Student: A leucine on one helix of the target, the anti-sigma F factor antagonist from Bacillota, lies against the first helix of a 66-residue minibinder.

The target sequence is MTPEIEVLDSTLVARLQGELDMKVTDSMRSALDQALDTSGAKHLLFDLRQVSFIDSSGLGVILGRYRRIVDKGGRLGFVNVEPPVRRVLELSGVLRISTEFQDEHQAVAELARGGLA

The starting binder is MTDEELMKDILKAVFPEALYDNPTAEAAKRELREMVAIIARYNSGVSEATVHRLGEEVIAEWEAEQ

Modelled complex:
Amino acid sequence: MTPEIEVLDSTLVARLQGELDMKVTDSMRSALDQALDTSGAKHLLFDLRQVSFIDSSGLGVILGRYRRIVDKGGRLGFVNVEPPVRRVLELSGVLRISTEFQDEHQAVAELARGGLA
Amino acid sequence: MTDEELMKDILKAVFPEALYDNPTAEAAKRELREMVAIIARYNSGVSEATVHRLGEEVIAEWEAEQ
């Protein structure tokens, strides 16, 4: 799987698709890292609308990238956290240490304000 | 699968990411413990003490395999 990635203001928007499991963790990590390195984006937003499943392996990549973002003083956000994936995200606590936005537009606008402070 | 079993699986997936992201195993263990503290505080199903214990189990099991 190759995420659809777009940088808007200082936020990297990663639109993930399908099942986030061991089969895709390497490609997902590589794509995210390359985009973060190249763009210098401060914040990371995951759009999970097209994600049907996340297991612990997919979550590991997400948490690892959270660590990278926070180390640079940025924030992690999510949009479109649907019932199939919400349980595993909640168990990890990631939804409490990030921000859940109503949509990508709101997220980018709000993160752009926080990113300049 | 219980919340405790799922939590251990999550921590077993977090540690390889820390190993990937750090130059030494010692730095990766420190990162894992920092992530364990965050997860212990903010998770919605497993006590803080249990999350910390599971994190140390993950490290110990990894070390036994080296």

How do they meet?

Tutor: That leucine is the target's Leu91. The binder's first helix runs from there past target Leu59 toward Arg29 and Arg65, while its second covers target Leu63, Tyr66, Arg67 and Ile97. All structures and outcomes here come from computed predictions, not from measured affinities.

Student: Taking the starting binder as the working design, what does Asp9→Ser/Ala13→Tyr/Gly45→Trp do to it?

Tutor: Predicted affinity falls sharply. Originally, Ala13 rests on target Ser56, Asp9 grazes that serine, and Gly45 grazes target Leu91. The variant has no reliable modelled placement, and no single change can be blamed.

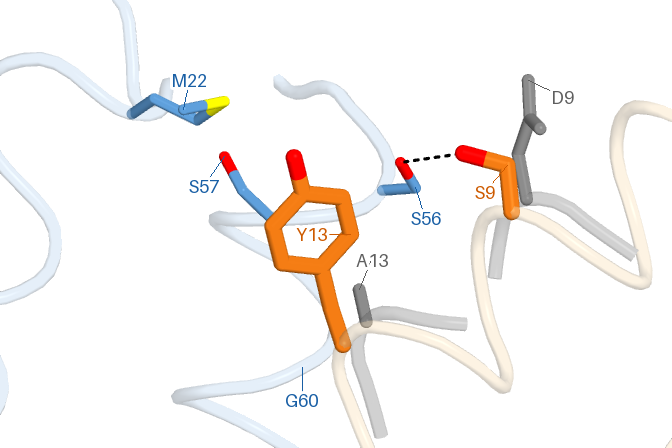
Asp9→Ser/Ala13→Tyr near target Met22, Ser56, Ser57 and Gly60, with old side chains gray, new ones orange and target residues blue. Dashes in these pictures mark polar contacts in a single prediction; the description keeps to bonds found in a majority of the models.

Student: What about Tyr42→Leu, in the second helix?

Tutor: It is computed to be strongly unfavorable. Leucine keeps tyrosine's contacts with target Arg96 and Ile97 but misses Gly93, and binder Ser44 loses its hydrogen bond to target Glu90. The broad ring probably covers this patch better.

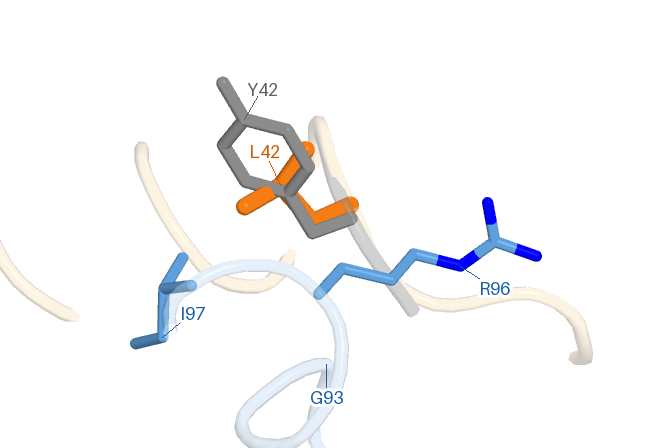
Tyr42→Leu beside target Gly93, Arg96 and Ile97.

Student: And Met35→Ile, on the same helix?

Tutor: Predicted affinity drops steeply. Methionine spans target Leu63, Tyr66 and Arg67, whereas isoleucine leaves the docking uncertain. A shorter, branched side chain may lack the necessary reach.

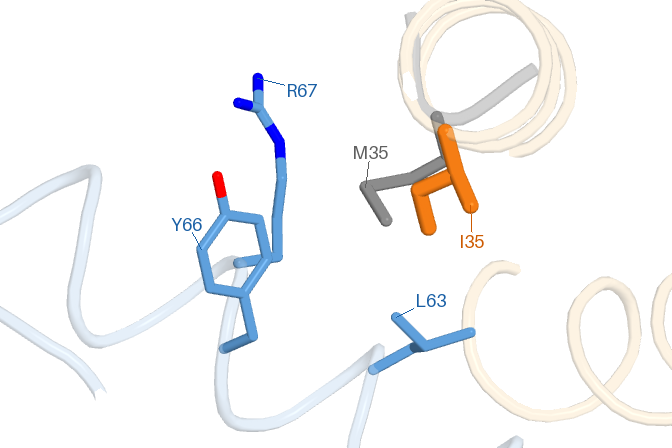
Met35→Ile with target Leu63, Tyr66 and Arg67.

Student: A turn along, how does Ile38→Asn fare?

Tutor: There is a large fall in predicted affinity. Packing against target Ile97 disappears, and binder Met35 loses target Tyr66 and Arg67. A polar amide seems ill suited to this hydrophobic patch.

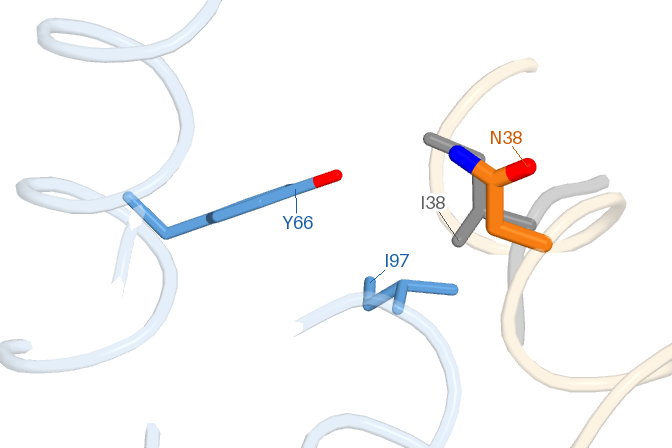
Ile38→Asn near target Tyr66 and Ile97.

Student: What happens with Leu6→Gln/Ala13→Gly/Ile39→Tyr?

Tutor: Predicted affinity falls. Position 6 still meets target Leu91, but glycine only skims target Ser56, and position 39 moves from target Ser92 to Leu63, which binder Val14 loses. Glycine may also loosen the helix, though these effects cannot be separated.

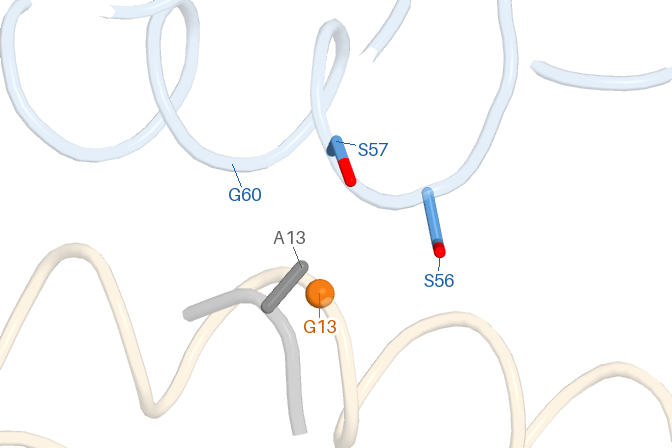
Ala13→Gly beside target Ser56, Ser57 and Gly60.

Student: And Glu31→Pro?

Tutor: That is computed to be unfavorable. Both residues lie against target Arg67, but binder Asp21 loses its salt bridge to target Arg65. Proline lacks a backbone amide hydrogen and may distort the second helix.

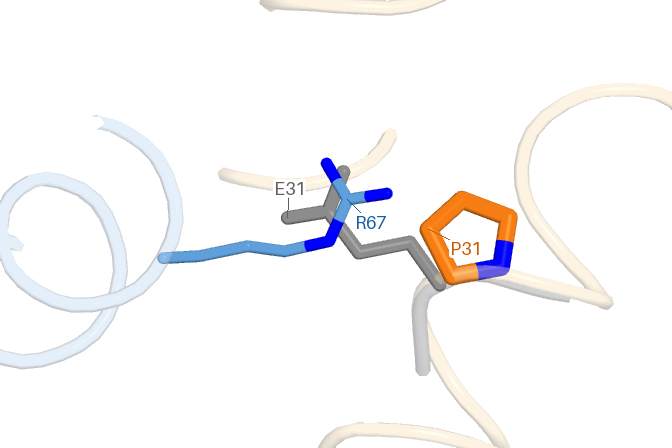
Glu31→Pro next to target Arg67.

Student: In the first helix, what does Ile10→Met do?

Tutor: Predicted affinity falls a long way. Methionine keeps target Leu59 and adds Ser92, yet binder Val14 loses target Leu63 and binder Ser44 loses its bond to target Glu90. The longer chain may unsettle the surrounding fit.

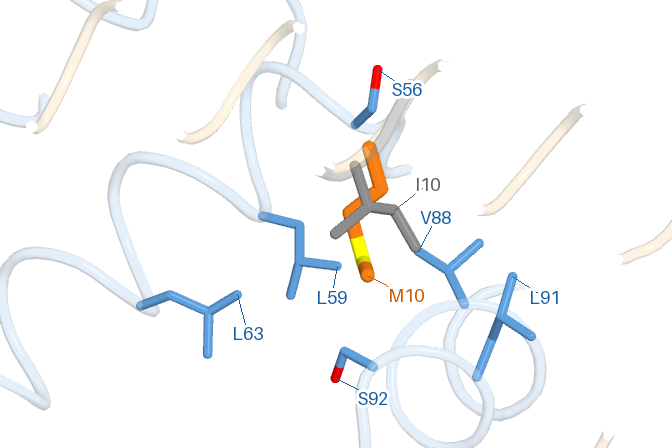
Ile10→Met among target Leu59, Leu63, Leu91 and Ser92.

Student: How about Asp21→Ile?

Tutor: It is unfavorable in the prediction. This first-helix aspartate sits near the like charge of target Asp33 but forms a salt bridge with target Arg65, which isoleucine hardly reaches. The bridge apparently outweighs the repulsion.

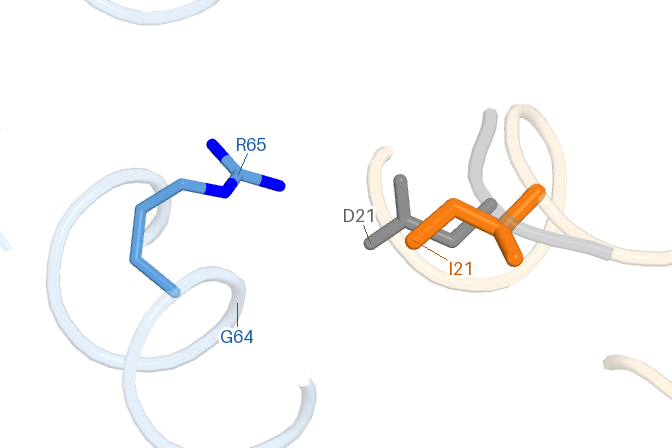
Asp21→Ile near target Gly64 and Arg65.

Student: What comes of Asp3→Tyr/Leu6→Phe/Ile38→Phe?

Tutor: Predicted affinity goes down. The rings preserve packing with target Leu91 and Ile97, and Phe6 adds target Ser56 and Val88. However, the salt bridge to target Arg87 goes, as does binder Met35's contact with target Tyr66. Extra bulk may disturb the fit, but no ring is tested alone.

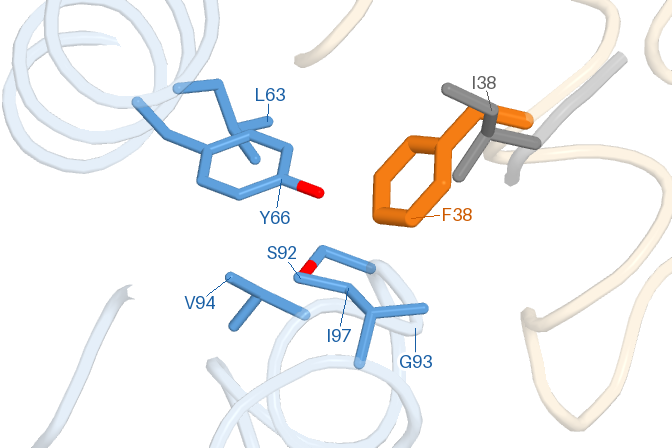
Ile38→Phe among target Leu63, Tyr66, Val94 and Ile97.

Student: And Asp3→Ile?

Tutor: Predicted affinity rises, and this becomes the working design. Position 3, early in the first helix, gives up its salt bridge to target Arg87 and stays against Leu91. Isoleucine is plausibly a better partner for that nonpolar side chain.

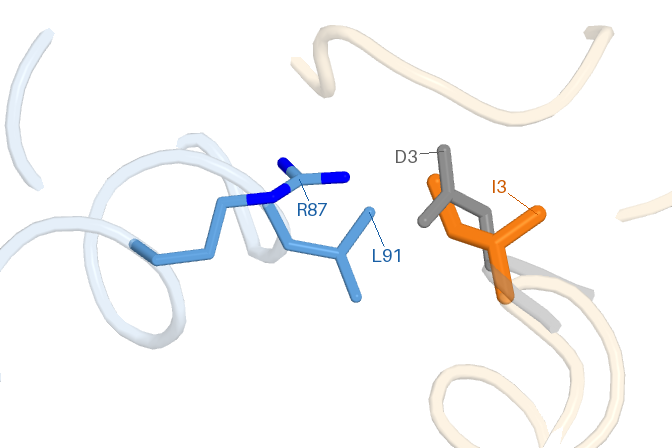
Asp3→Ile beside target Arg87 and Leu91.

Student: What does Asn43→Trp do in the loop?

Tutor: It is computed to be highly unfavorable. Asparagine only brushes the target, whereas tryptophan presses against its Leu91 and Ser92. Binder Met7 and Ile10 lose that leucine and Ile39 loses that serine, suggesting that the ring displaces existing packing.

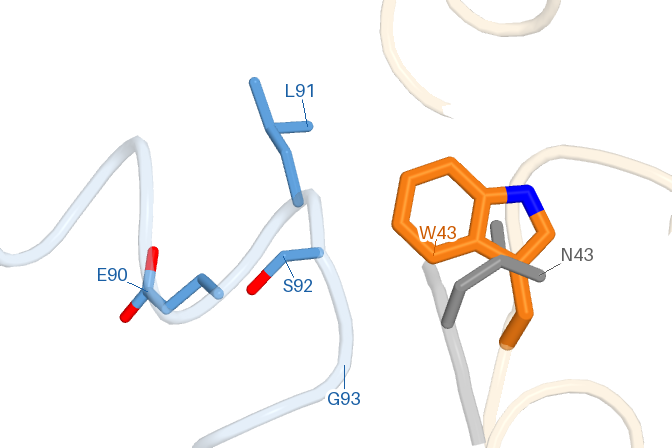
Asn43→Trp with target Glu90, Leu91, Ser92 and Gly93.

Student: How does Ile10→Leu compare?

Tutor: Predicted affinity is about level, so isoleucine stays. Leucine keeps target Leu59, trades Leu91 for Leu63 and Ser92, and hydrogen-bonds through its backbone to target Ser56. Binder Val14 loses Leu63 here too, so that loss alone cannot explain the methionine result. Branching may matter.

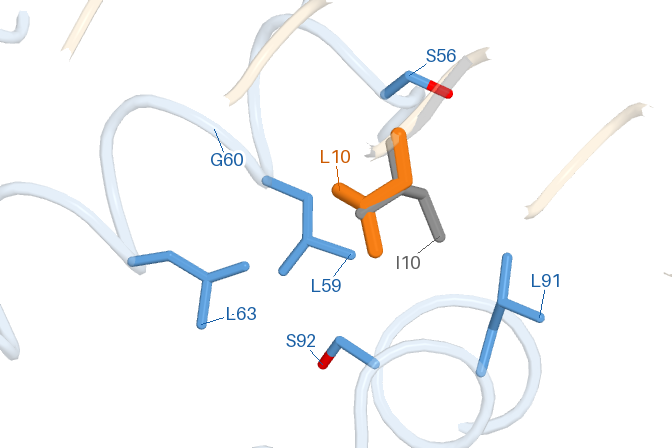
Ile10→Leu among target Ser56, Leu59, Leu63, Leu91 and Ser92.

Student: What about Ala13→Leu?

Tutor: Predicted affinity falls heavily. Leucine reaches beyond target Ser56 to Leu59 and Leu63, while binder Met7 and Ile10 come away from target Leu91. The larger side chain seems to shift the binder.

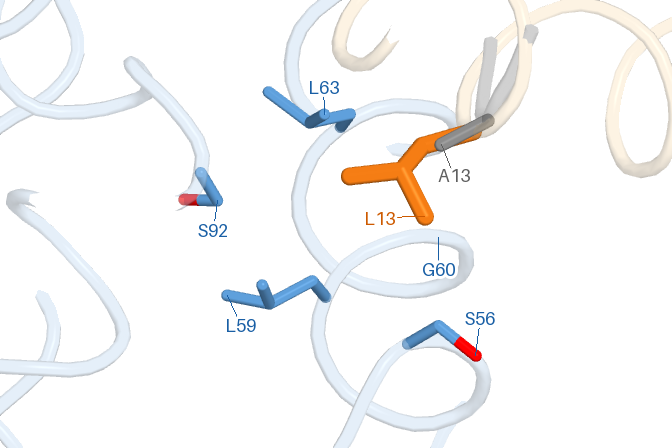
Ala13→Leu near target Ser56, Leu59 and Leu63, with the old binder overlaid on the new pose.

Student: And Glu17→Ser, farther along that helix?

Tutor: The computed effect is very unfavorable. Glutamate lies across target Gly60 and Val61 and forms salt bridges with target Arg29 and Arg65. With serine, no dependable arrangement emerges, probably because both charge and reach are gone.

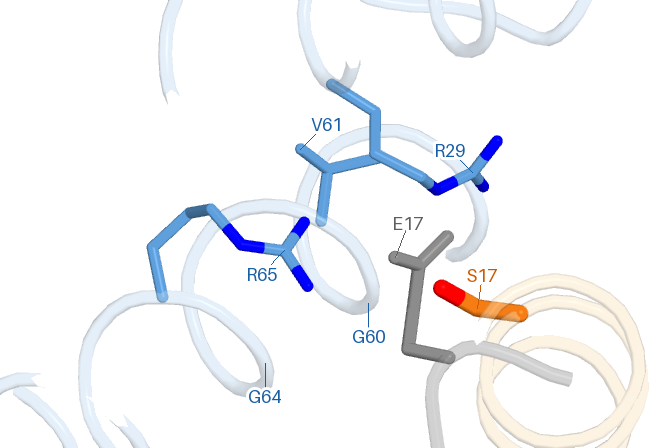
Glu17→Ser with target Arg29, Gly60, Val61 and Arg65.

Student: What follows from Ala13→Asp/Val14→Leu/Asn43→Ser?

Tutor: Predicted affinity declines. Asp13 gains hydrogen bonds to target Ser56 and Ser57, Leu14 keeps target Leu63, and Ser43 bonds to target Leu91's backbone. These contacts don't explain the fall, although burying a charge could be costly.

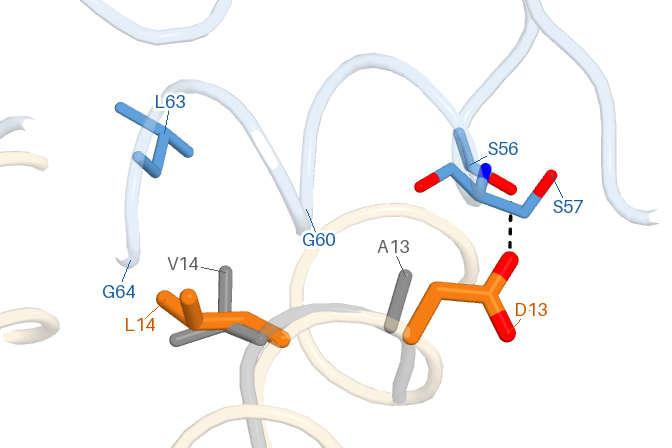
Ala13→Asp/Val14→Leu beside target Ser56, Ser57 and Leu63.

Student: How does Glu31→Tyr fare?

Tutor: Predicted affinity plunges. Glutamate rests against target Arg67, while the tyrosine variant cannot be placed with confidence. Both tyrosine and proline remove a negative charge, which may be what suits that arginine.

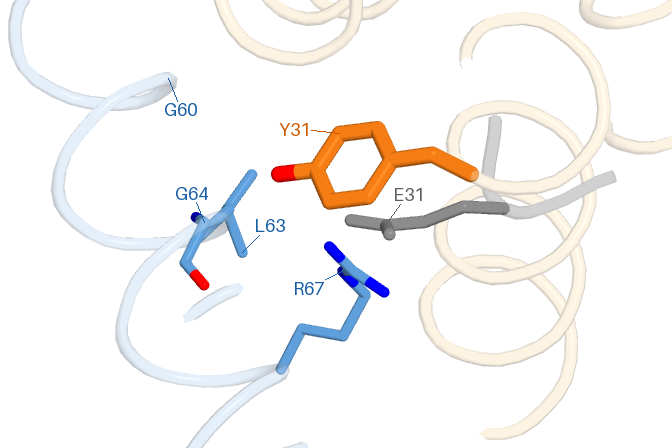
Glu31→Tyr near target Leu63, Gly64 and Arg67.

Student: And Ser47→Pro, in the loop?

Tutor: It is computed to be favorable and joins Ile3 in the working design. Neither residue holds a contact with the target, but binder Ser44 gains a backbone-to-backbone hydrogen bond with target Leu91. Proline may steady the loop in a useful shape.

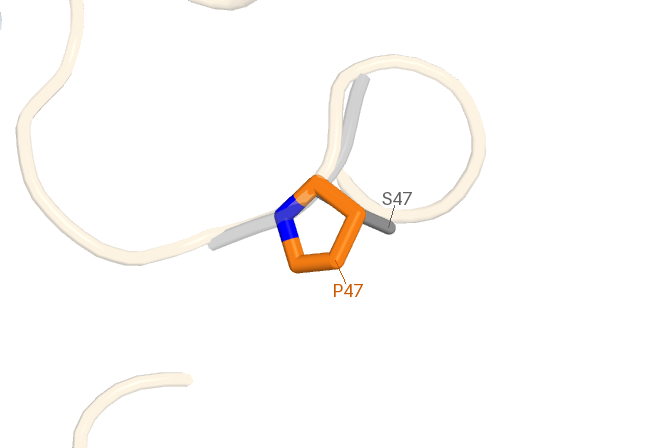
Ser47→Pro, with no target residue close enough to draw.

Student: What does Phe15→Leu/Pro16→Lys/Ser44→Ala do?

Tutor: Predicted affinity rises, and all three changes carry forward. Ala44 nestles against target Glu90, and its backbone bond moves there from Leu91, although some packing elsewhere goes, including binder Ala13's with target Ser56. Positions 15 and 16 have no lasting target contact before or after. Removing proline might regularize the first helix, but the credit belongs to the set.

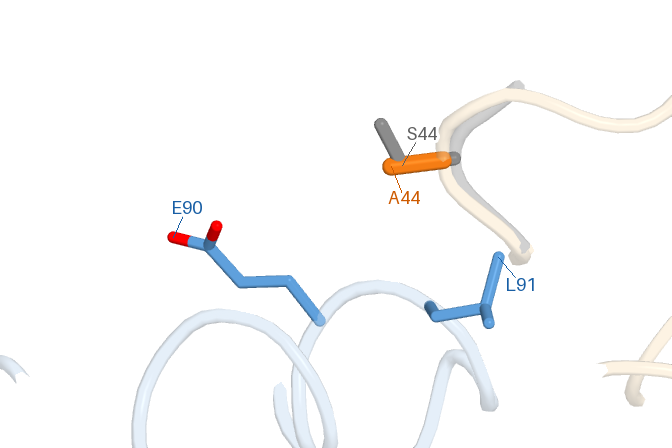
Ser44→Ala beside target Glu90 and Leu91.

Student: And Ala44→Asn?

Tutor: Predicted affinity is essentially unchanged, so alanine stays. The backbone bond returns to target Leu91, packing with Glu90 goes, and binder Tyr42's backbone bonds to target Arg96. Either arrangement seems acceptable.

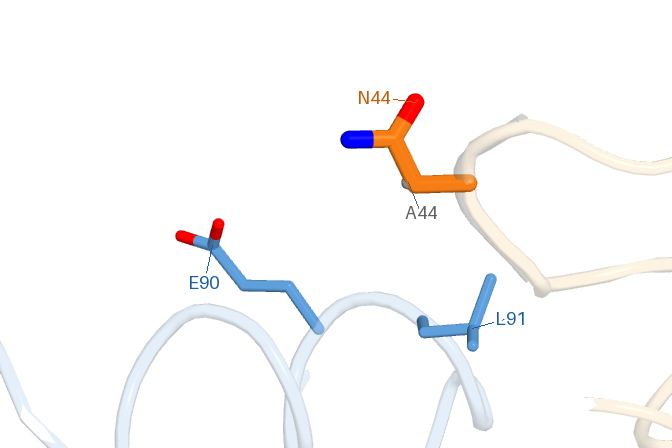
Ala44→Asn beside target Glu90 and Leu91.

Student: Which design is best overall?

Tutor: The one carrying Asp3→Ile/Phe15→Leu/Pro16→Lys/Ser44→Ala/Ser47→Pro. Its predicted affinity is far above the starting binder's, and its interface is modelled with confidence.

Its sequence is MTIEELMKDILKAVLKEALYDNPTAEAAKRELREMVAIIARYNAGVPEATVHRLGEEVIAEWEAEQ

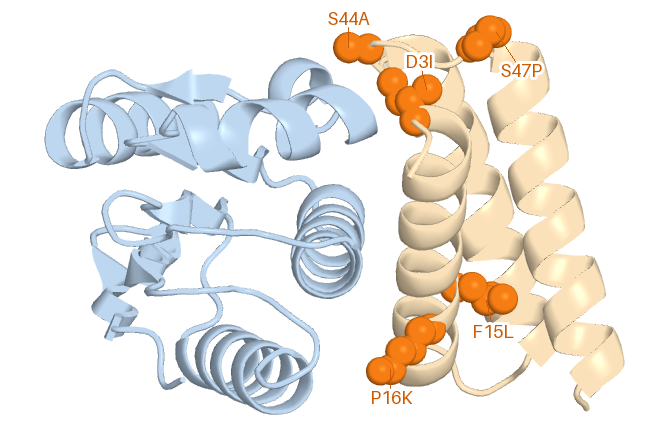
The whole final complex, with the target pale blue, the binder pale orange and side chains that differ from the start as orange spheres.

Student: So what does this target want from a binder?

Tutor: The predictions favor closely fitted hydrophobic packing. Binder Ile3, Leu6, Met7 and Ile10 gather around target Leu91, with leucine also tolerated at position 10. On the binder's second helix, they favor flexible Met35 across target Leu63, Tyr66 and Arg67, nonpolar Ile38 against Ile97, and aromatic Tyr42 over Gly93, Arg96 and Ile97.

They also favor acidic binder residues facing the target's arginines: Glu17 for Arg29 and Arg65, Asp21 for Arg65, and Glu31 for Arg67. In the binder's loop, they prefer proline at 47 and accept alanine or asparagine at 44, where the backbone does the hydrogen bonding. They argue against bulk at binder positions 13 and 43, methionine at 10, and proline at helical position 31. A new contact is seldom predicted to help when it costs the packing already in place.